Minibinder edits against a DUF3558 domain-containing protein

The target was a DUF3558 domain-containing protein from Nocardioidaceae; the sequence used may be one domain of it.

Target sequence: MLIVGCGGESDRATSTTDTATTVAPSNLDRYLLQADEVPGLEPMSSPQTVSGEPFDLPTGGAERLRRSGYISTTYQPAEGHRSGGVSSVLLFETEARARNWMAYETSDEAIQHQIPGAKIERFQVPDVPGAQGWTGPDLHGNAIGHVYWTQGRCMMLIGLEVEGPRVERLSAGVKAIYERTGGTCPD

Starting binder, 65 residues: MLEQLFYMQWGLPKGVIISLRGLKDEDDEDPIYEVHVRKNGKTDLFVFYDYDDAFKFAREVVKKN

Predicted complex (target, then binder):
């Protein structure tokens, strides 16, 4: 059973008694980016968990995500000097499903939907197996960057909109979380 | 001609996007600051003349979503 939260209320306190979920509700707050893990970036509100669409997806994308074993998103926005960001953990039924969705999210198709016509640069994070990132101006010249990786059945994401060295800052955040969590995801 | 001084955004679940940017026309003394709030397929524009006011507004909108 999915608990649908809209408009910012946490549903972490909902039932452990339902027969519909294949995965026990987990508090994934500690898997989010923490203060100073990306230099100059601070969490700006309490973490929230929702079961709705995690990002702007193409038509039919929410159903595709649900069919991919998606369970929930835990997220927390962040702020810095003239910079915004978000840290997210998407929970999936299995590790294979998390990896599969990450492969889609980092595909040319998905990126072109999110930032049509942008000239992006891809990067990897050497110390974190399989991490994939991209940066680039969108159609309007705005500096954006995302990095994705998996830890078990969690698909991890850090997004930044910031001037300056986005690859270094995103990589620092990935390494910090990966090290602090031991590359794990709750069962 | 308008020059974009900076841009920042938050992409939140359910397609909610909040952005804040500074704009400067070479003919004007001071910049303006725009907050765009996209929610439920609709985008609302809010204009400010003080960065801290714009940032405070954007921050409150982000915190509510």
């Amino acid at each position: 059973m999915l608990i649908v939260g809209c408009g910012g209320e946490s549903d972490r306190a909902t039932s452990t008694t339902d027969t519909a979920t294949t995965v026990a509700p987990s508090n994934l707050d500690r898997y989010l980016l923490q203060a100073d893990e990306v230099p100059g970036l601070e969490p700006m509100s309490s973490p929230q968990t929702v079961s709705g669409e995690p990002f702007d997806l193409p038509t039919g994308g929410a159903e595709r995500l649900r069919r991919s074993g998606y369970i929930s998103t835990t997220y927390q926005p962040a702020e810095g000097h003239r910079s915004g960001g978000v840290s997210s953990v998407l929970l999936f039924e299995t590790e294979a499903r998390a990896r599969n969705w990450m492969a889609y999210e980092t595909s040319d198709e998905a990126i072109q939907h999110q930032i049509p016509g942008a000239k992006i640069e891809r990067f990897q994070v050497p110390d974190v197996p399989g991490a994939q990132g991209w940066t680039g101006p969108d159609l309007h010249g705005n500096a954006i960057g995302h990095v994705y990786w998996t830890q078990g059945r969690c698909m991890m994401l850090i997004g930044l909109e910031v001037e300056g060295p986005r690859v270094e800052r995103l990589s620092a955040g990935v390494k910090a979380i990966y090290e602090r969590t031991g590359g794990t995801c709750p069962d | 001609m308008l020059e974009q001084l900076f841009y920042m955004q938050w992409g939140l679940p359910k397609g909610v996007i909040i952005s804040l940017r500074g704009l400067k026309d070479e003919d004007d003394e001071d910049p303006i600051y725009e907050v765009h709030v996209r929610k439920n397929g609709k985008t609302d524009l809010f204009v400010f003349y003080d960065y801290d006011d714009a940032f405070k507004f954007a921050r409150e909108v982000v915190k509510k979503n």

The structures and effects reported here were all computed with a structural model; they are likely, but none has been verified by measurement.

Trial 1. The mutant carried three edits to the binder: Leu12Ala and Pro13Leu in strand 1, and Arg59Val in helix 1. In the parent sequence, here the starting binder, Leu12 lay against the target's Tyr75, and Pro13 sat among Val50, Pro54 and Tyr75. Arg59 covered Met44 and Glu79 and formed a salt bridge with Glu79. With these edits, the binder's grip on the target was predicted to be greatly loosened, and the parent was kept. The model found no reliable placement for the mutant, so its contacts could not be read. Valine cannot replace the positive charge that Arg59 held against Glu79, which may have contributed, but the three edits were not separated.

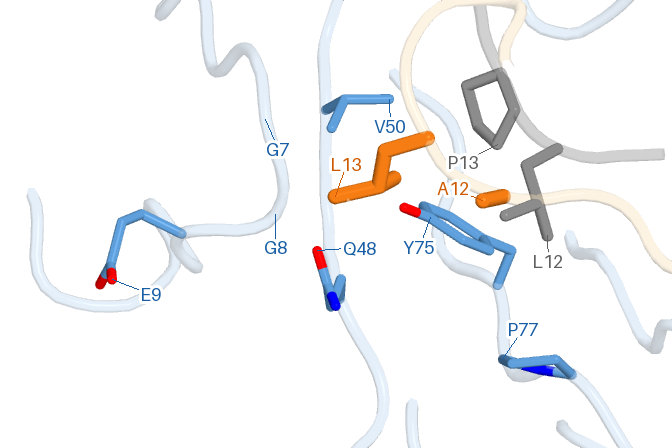
Close-up of Pro13Leu and Leu12Ala laid onto the earlier pose, with old side chains in gray, new ones in orange and target residues in blue, among them Val50, Tyr75 and Pro77. Here and below, any dashes link polar atoms that lie close in one sampled model; the description keeps to bonds found in a majority of the models.

Trial 2. The edits were Met8Gly and Leu12Lys in strand 1 and Lys14Arg in the loop after it. Met8 had rested on the target's Arg82 and Ser83, Leu12 on Tyr75, and Lys14 had paired backbone to backbone with Glu53. For this mutant, the model expected recognition of the target to deteriorate badly, and the parent sequence stayed in place. Again no dependable pose emerged. Lys12 put a charge where a greasy side chain had met Tyr75, a plausible but unisolated cause.

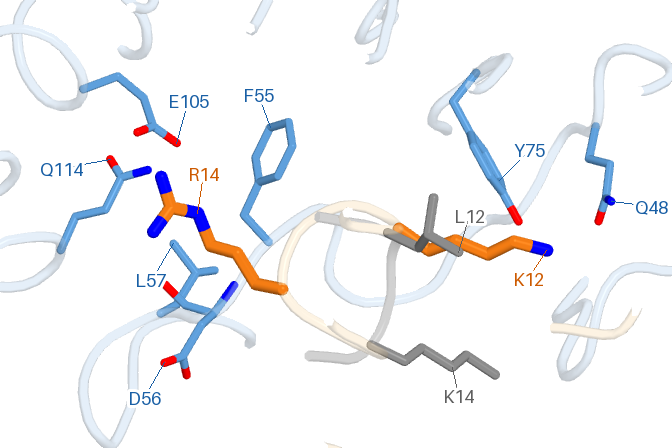
Close-up of Lys14Arg and Leu12Lys laid onto the earlier pose, with target residues including Phe55, Asp56 and Tyr75.

Trial 3. Three edits fell in strand 1: Tyr7Phe, Gln9His and Gly11Asn. Tyr7 had lain against the target's Asn142 and Glu161, and Gln9 against Glu161, while Gly11 only just reached Phe55 and Val86. Predicted affinity increased relative to the running best, so this mutant became the parent sequence. Phe7 and His9 kept the contacts of the residues they replaced, and Asn11 made only marginal contact, now also with Asp56. Histidine can carry a positive charge, which may have suited the acidic Glu161, though the trial did not single out any edit.

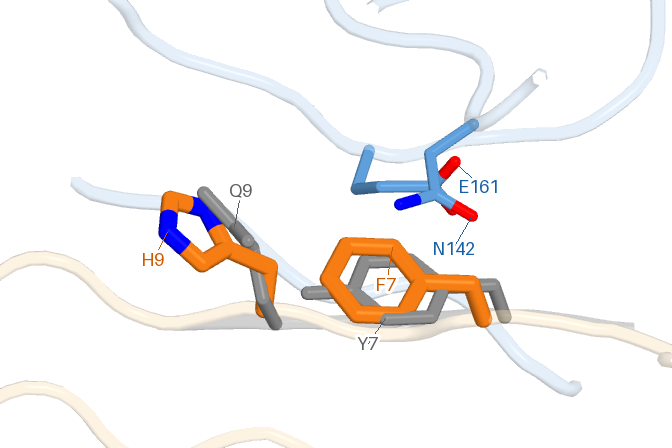
Close-up of Tyr7Phe and Gln9His, with the target's Asn142 and Glu161.

Trial 4. A single edit, Met8Ala, shortened a strand 1 side chain that had covered the target's Arg82 and Ser83. The binder's grip was predicted to tighten, and the mutant was carried forward. Ala8 still touched Ser83 but no longer Arg82. Elsewhere, the side chain of the binder's Tyr51 gained a hydrogen bond to the backbone of Arg82. The smaller residue may have left room for that bond.

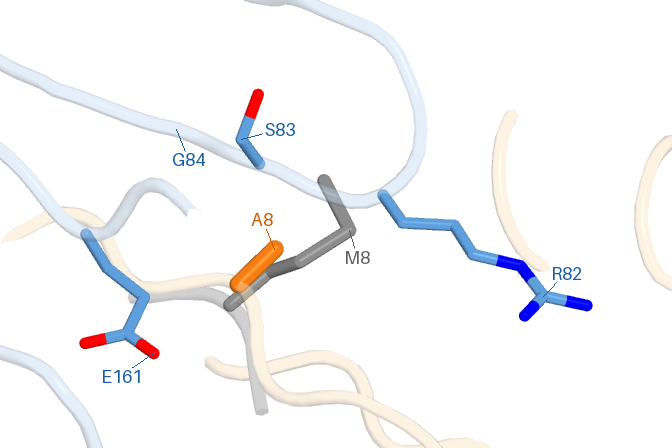
Close-up of Met8Ala, with the target's Arg82, Ser83, Gly84 and Glu161.

Trial 5. The mutant combined Ala8Met in strand 1 with Phe55Lys and Glu60Asp in helix 1. Ala8 had touched the target's Ser83, Phe55 had lain against Glu79, and Glu60 had made no lasting contact. Recognition of the target was predicted to improve, and this became the parent sequence. The binder shifted in its pose. Met8 reached Arg82, Ser83 and Gly84, while Lys55 formed a salt bridge with Glu79 and a side-chain hydrogen bond to the backbone of Gly80. His9 gained contacts with Met1 and a backbone hydrogen bond to Glu161. In exchange, Trp10 left Val86, Leu12 left Tyr75, and Lys14 lost its backbone pairing with Glu53. Asp60 stayed clear of the target. The opposite charges of Lys55 and Glu79 offer a likely reason, but the edits were not tested apart.

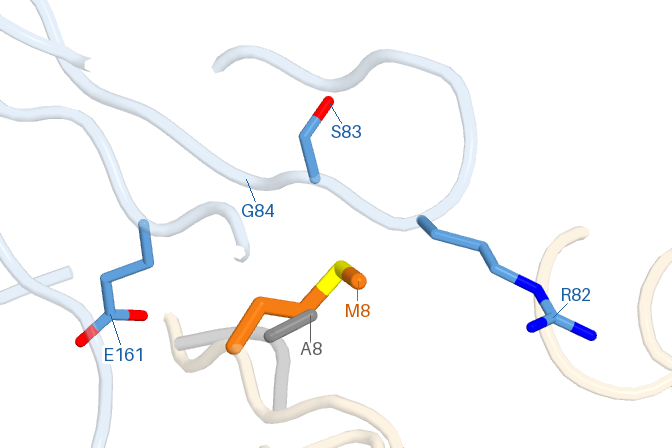
Close-up of Ala8Met, with the target's Arg82, Ser83, Gly84 and Glu161.

Trial 6. The edits were Phe6Leu in strand 1, Tyr33His in strand 3 and Tyr51Gly in helix 1. Phe6 had rested on the target's Arg82, and Tyr33 had hydrogen-bonded to that same residue. Tyr51 had covered His81 and Arg82, its side chain bonding to the backbones of Gly80 and Arg82. Predicted affinity fell far below that of the running best, and the parent was retained. Leu6 still met Arg82, but His33 and Gly51 held nothing on the target. The pose moved, and new polar contacts from Leu5, Arg21 and Arg38 accompanied the loss of Met8's contacts with Arg82 and Gly84. Glycine has no side chain with which to replace Tyr51's contacts, probably part of the cost.

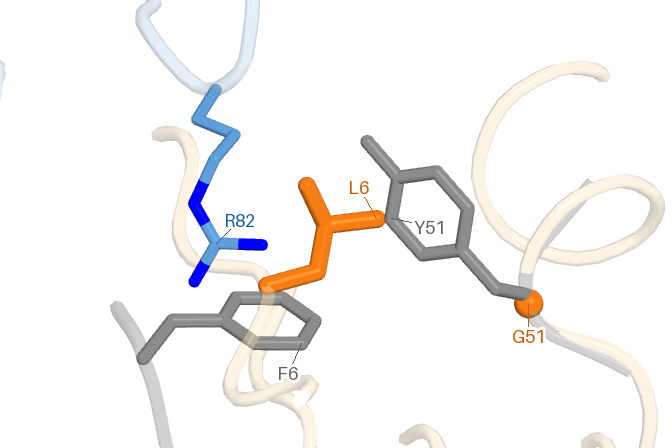
Close-up of Tyr51Gly and Phe6Leu, with the old binder laid onto the new pose and the target's Arg82 shown.

Trial 7. One edit, Leu2Ile, was made near the start of strand 1, where the binder's Leu2 had no lasting contact with the target. The grip was predicted to stay as it was, and the parent sequence was not replaced. Ile2 made no lasting contact either. His9 lost its contacts with the target's Met1, and Asn11 moved off the target's Leu2, yet the prediction hardly changed. Exchanging one greasy side chain for another of equal size, away from the interface, probably mattered little.

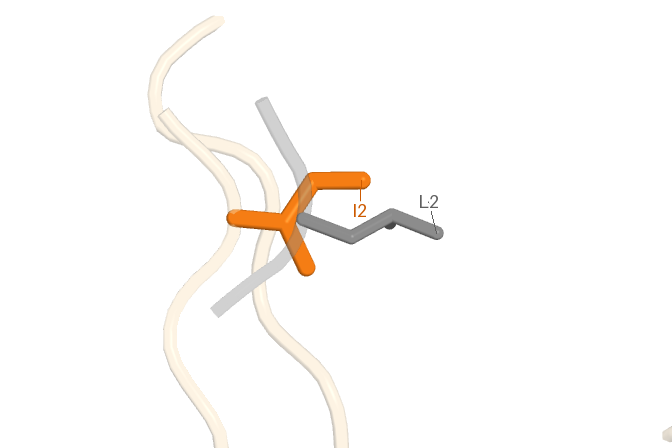
Close-up of Leu2Ile, with no target residue close enough to be drawn.

Trial 8. The edits were Asp28Glu in a loop, Val47Thr in strand 4 and Lys63Leu in helix 1. Only Lys63 had touched the target, at Ser45. Recognition was predicted to deteriorate greatly, and the parent sequence remained. Leu63 covered Met44 as well as Ser45, and Trp10 gained contact with Gly85. Met8 left Gly84, Pro13 left Phe55, and Tyr33 lost its hydrogen bond to Arg82. These contacts do not fully explain so large a drop.

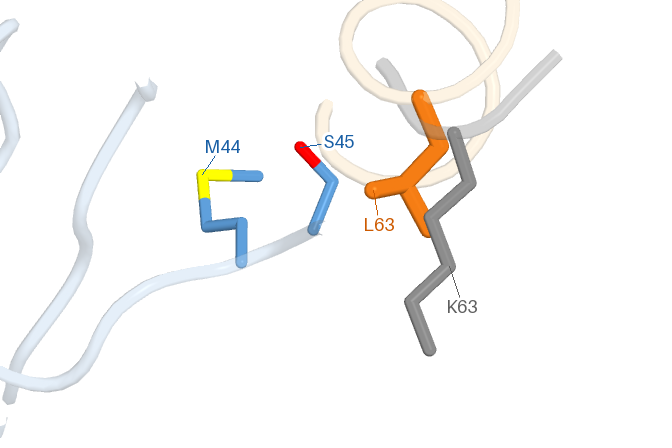
Close-up of Lys63Leu in the triple mutant, with the target's Met44 and Ser45.

Trial 9. Lys63Leu was made alone, again replacing the lysine that rested on the target's Ser45. Predicted affinity decreased relative to the running best, and the edit was not carried forward. Leu63 once more covered Met44 and Ser45. The pose shifted, bringing Trp10 to Gly85 and Val86 and Leu12 to Tyr75, but Met8 lost Gly84 and His9 lost Met1. Giving up lysine's charge at this polar edge may have cost more than the added greasy contact returned.

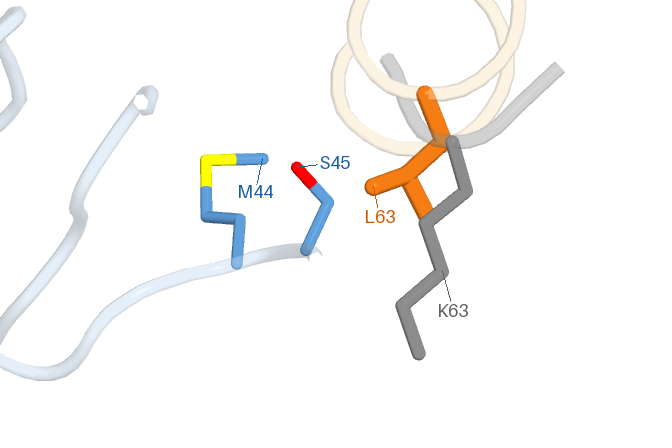
Close-up of Lys63Leu as a single edit, with the target's Met44 and Ser45.

Trial 10. The mutant carried Trp10Ser in strand 1 with Lys55Arg and Ala58Val in helix 1. Trp10 had covered the target's Met44, Pro77 and Gly84, its side chain hydrogen-bonding to the backbone of Ala78. Lys55 had held Glu79 and the backbone of Gly80, and Ala58 had come only marginally close to Met44. The binder's grip was predicted to loosen greatly, so the parent stayed. No trustworthy pose was obtained. Serine is far too small to cover what Trp10 had covered, a probable contributor among three edits.

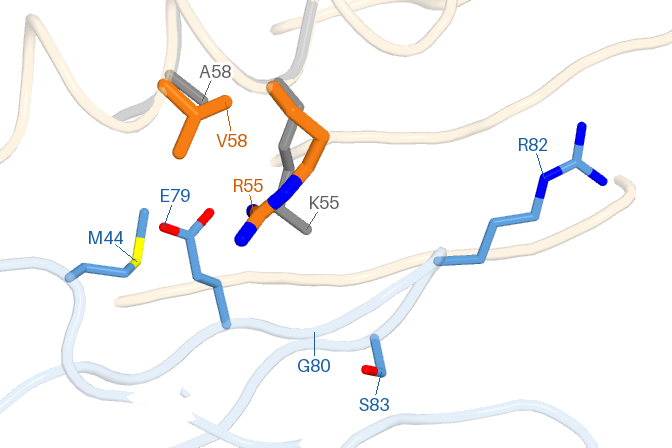
Close-up of Lys55Arg and Ala58Val laid onto the earlier pose, with target residues including Met44, Glu79 and Gly80.

Trial 11. The edits were Met8Val in strand 1, Leu20Met in strand 2 and Ile32Thr in strand 3. Met8 had rested on the target's Arg82, Ser83 and Gly84; the other two had no lasting contact. Recognition of the target was predicted to improve, and this mutant became the parent sequence. Val8 kept Ser83 and Gly84 but gave up Arg82, while Met20 and Thr32 remained away from the target. Asn11's side chain gained a hydrogen bond to the backbone of the target's Leu2, although Lys55 lost its salt bridge with Glu79. The shorter Val8 may have fitted more easily beside Ser83 and Gly84, but its share of the gain is unknown.

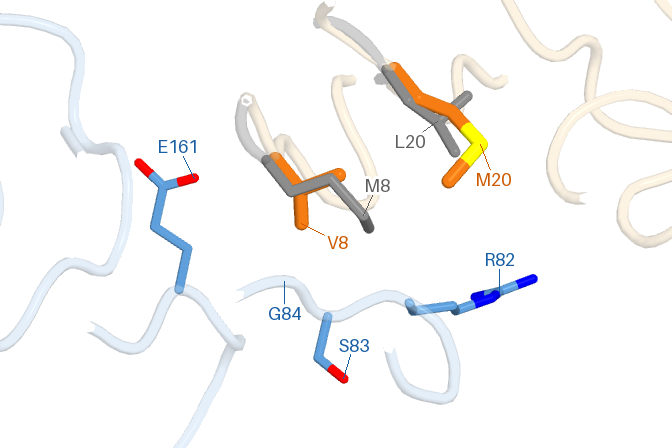
Close-up of Met8Val and Leu20Met, with the target's Arg82, Ser83, Gly84 and Glu161.

Trial 12. Three strand 1 edits were combined: Val8Met, His9Gln and Asn11Asp. Val8 had touched the target's Ser83 and Gly84. His9 had lain against Met1 and Glu161, with hydrogen bonds to Glu161 and to the backbone of Leu2. Asn11 had also bonded to Leu2's backbone, while resting on Leu2, Val4 and Phe55. Predicted affinity dropped far below the running best, and the parent was kept. Met8 regained Arg82 and Lys55 its salt bridge with Glu79, but Gln9 and Asp11 were left with only marginal contacts, and Lys63 left Ser45. Glutamine lacks histidine's aromatic ring and its capacity for positive charge, which may have weakened the hold on Glu161.

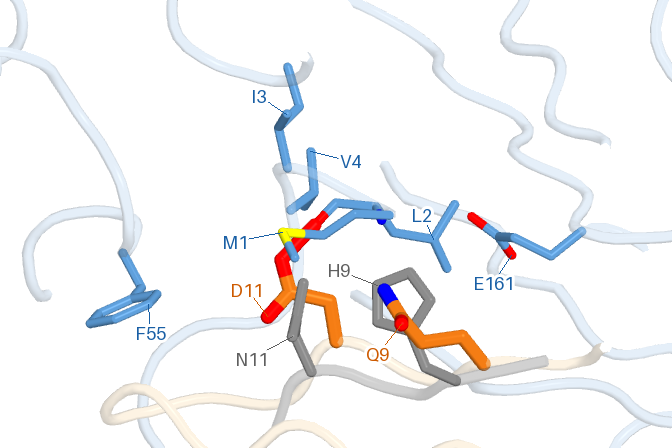
Close-up of Asn11Asp and His9Gln, with target residues including Met1, Leu2, Phe55 and Glu161.

Trial 13. The edits were Leu5Val and Val8Met in strand 1 and Lys63Met in helix 1. Leu5 had only grazed the target's Arg82 and Glu163, Val8 had touched Ser83 and Gly84, and Lys63 had rested on Ser45. The grip was predicted to be much looser, and the parent sequence stood. Val5 made no lasting contact, Met8 covered Arg82 and Ser83, and Met63 covered Met44 and Ser45. Lys55 recovered its salt bridge, but His9 lost Met1 and its backbone bond to Glu161, and Asn11 lost its bond to Leu2. Met63, like Leu63 before it, lacked lysine's charge, one possible reason.

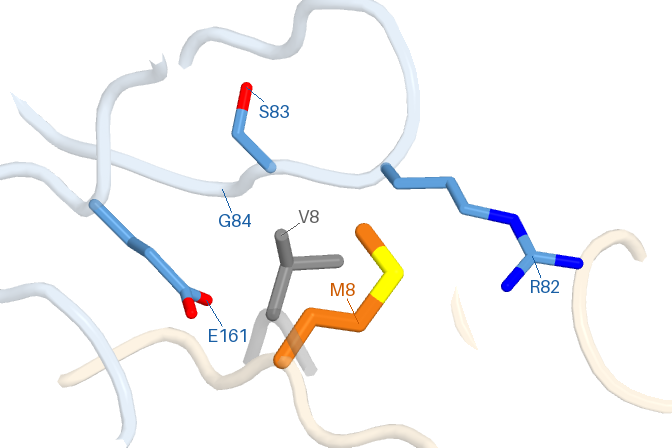
Close-up of Val8Met, with the target's Arg82, Ser83, Gly84 and Glu161.

Trial 14. The mutant combined Phe6Leu in strand 1, Ile17Met in strand 2 and Lys63Pro in helix 1. Phe6 had rested on the target's Arg82, Ile17 on Phe55 and Lys63 on Ser45. Recognition was predicted to deteriorate sharply, and nothing was carried forward. The model gave no pose worth interpreting. Proline fits poorly within a helix, so Lys63Pro may have disturbed the binder itself.

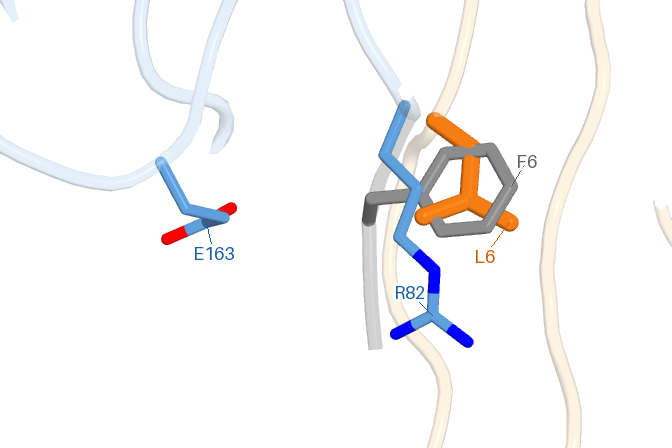
Close-up of Phe6Leu laid onto the earlier pose, with the target's Arg82 and Glu163.

Trial 15. The edits were Phe6Leu and Phe7Ile in strand 1 and Asn65Ala at the end of the chain. Phe6 had lain against the target's Arg82 and Phe7 against Asn142, while Asn65 had only brushed Gln48. Predicted affinity was far lower than that of the running best, which remained the parent. No reliable placement was found. Two neighboring aromatic rings were lost together, perhaps removing too much flat surface from this strand.

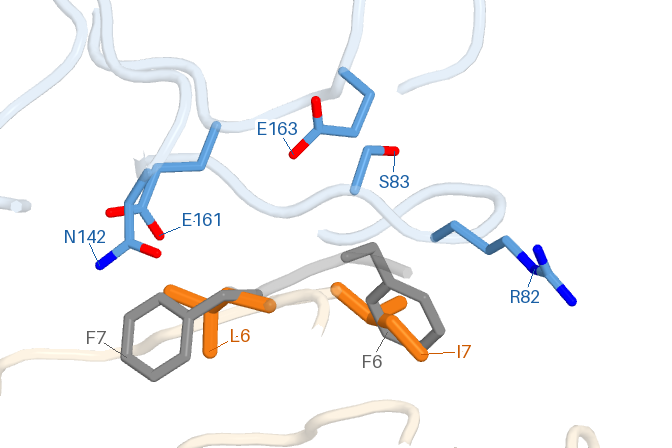
Close-up of Phe6Leu and Phe7Ile laid onto the earlier pose, with target residues including Arg82, Asn142 and Glu161.

Trial 16. The edits were Leu5Phe and Val8Lys in strand 1 and Lys55Asp in helix 1. Leu5 had grazed the target's Arg82 and Glu163, Val8 had touched Ser83 and Gly84, and Lys55 had covered Glu79 while bonding to the backbone of Gly80. The binder's hold was predicted to weaken greatly, and the parent sequence was retained. Lys8 formed a salt bridge with Glu79, but Asp55 placed a second negative charge near that residue. The pose shifted, and His9 lost Met1 and its hydrogen bonds to Glu161. Repulsion between Asp55 and Glu79 probably contributed.

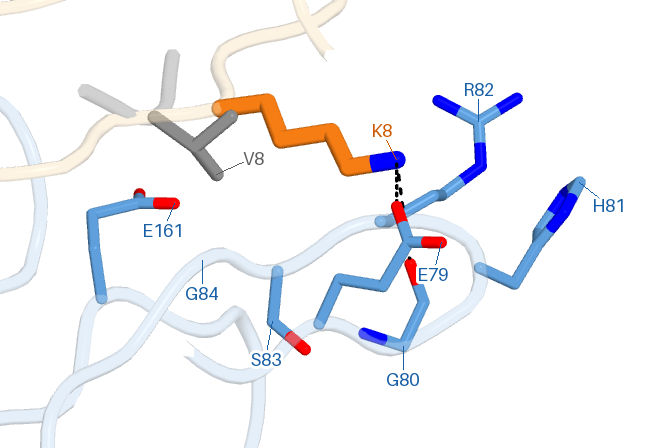
Close-up of Val8Lys, with target residues including Glu79, Arg82, Ser83 and Gly84.

Trial 17. The single edit was Trp10Leu in strand 1. Trp10 had spread over the target's Leu2, Met44, Pro77 and Gly84, with a side-chain hydrogen bond to the backbone of Ala78. Recognition of the target was predicted to deteriorate greatly, and the edit was dropped. Leu10 touched only Met44. His9 lost its side-chain bond to Glu161, and Asn11 its bond to the backbone of Leu2. Leucine is smaller than tryptophan and its side chain cannot hydrogen-bond, which fits the loss.

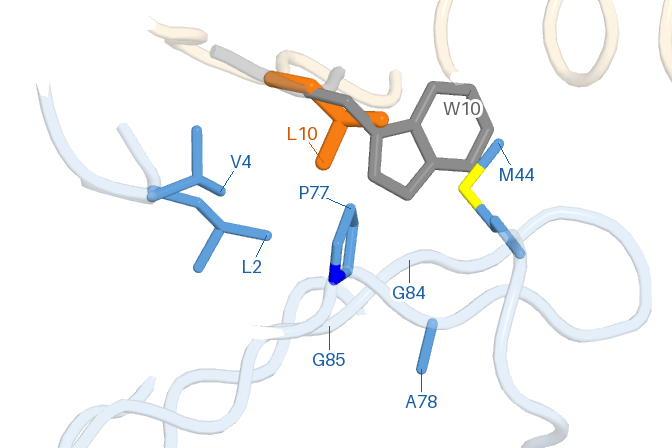
Close-up of Trp10Leu, with target residues including Leu2, Met44, Pro77 and Ala78.

The mutant from trial 11 therefore remained the overall best, and its predicted affinity was far better than that of the starting binder.

Final binder: MLEQLFFVHWNLPKGVIISMRGLKDEDDEDPTYEVHVRKNGKTDLFVFYDYDDAKKFARDVVKKN

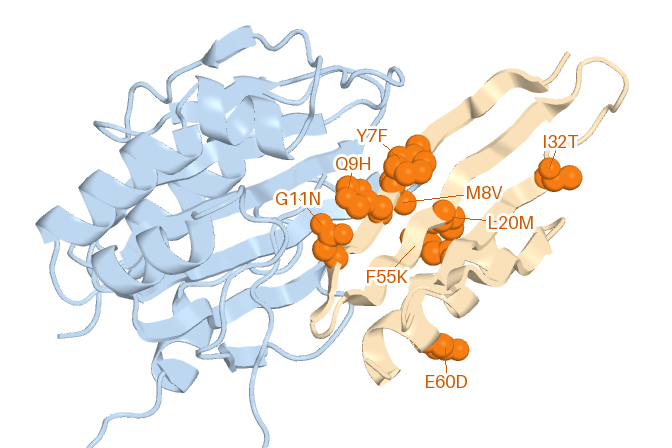
The whole final complex, with the target in pale blue, the binder in pale orange and the side chains that differ from the start as orange spheres.

The predictions favor a binder that meets this target with strand 1 and one face of helix 1. Position 10 has the clearest requirement: a large aromatic side chain that can also hydrogen-bond, since leucine alone was predicted to be much worse and serine failed in a combination. Position 63 favors lysine; leucine alone was predicted to be worse, and methionine and proline appeared only in losing sets.

Other preferences are less certain because edits came together. Histidine at 9 and asparagine at 11 seem suited to Glu161 and the backbone of Leu2. Phenylalanine looks preferable at 6 and 7, and tyrosine at 51. Near Glu79, positive side chains at 55 and 59 are favored and a negative one is best avoided. Position 8 is subtler: alanine alone helped, and methionine and valine each appeared in improved designs, but methionine later returned only in losing sets, as did glycine and lysine in theirs. A compact greasy residue is the cautious choice there. Position 2, away from the interface, accepted isoleucine with little predicted effect.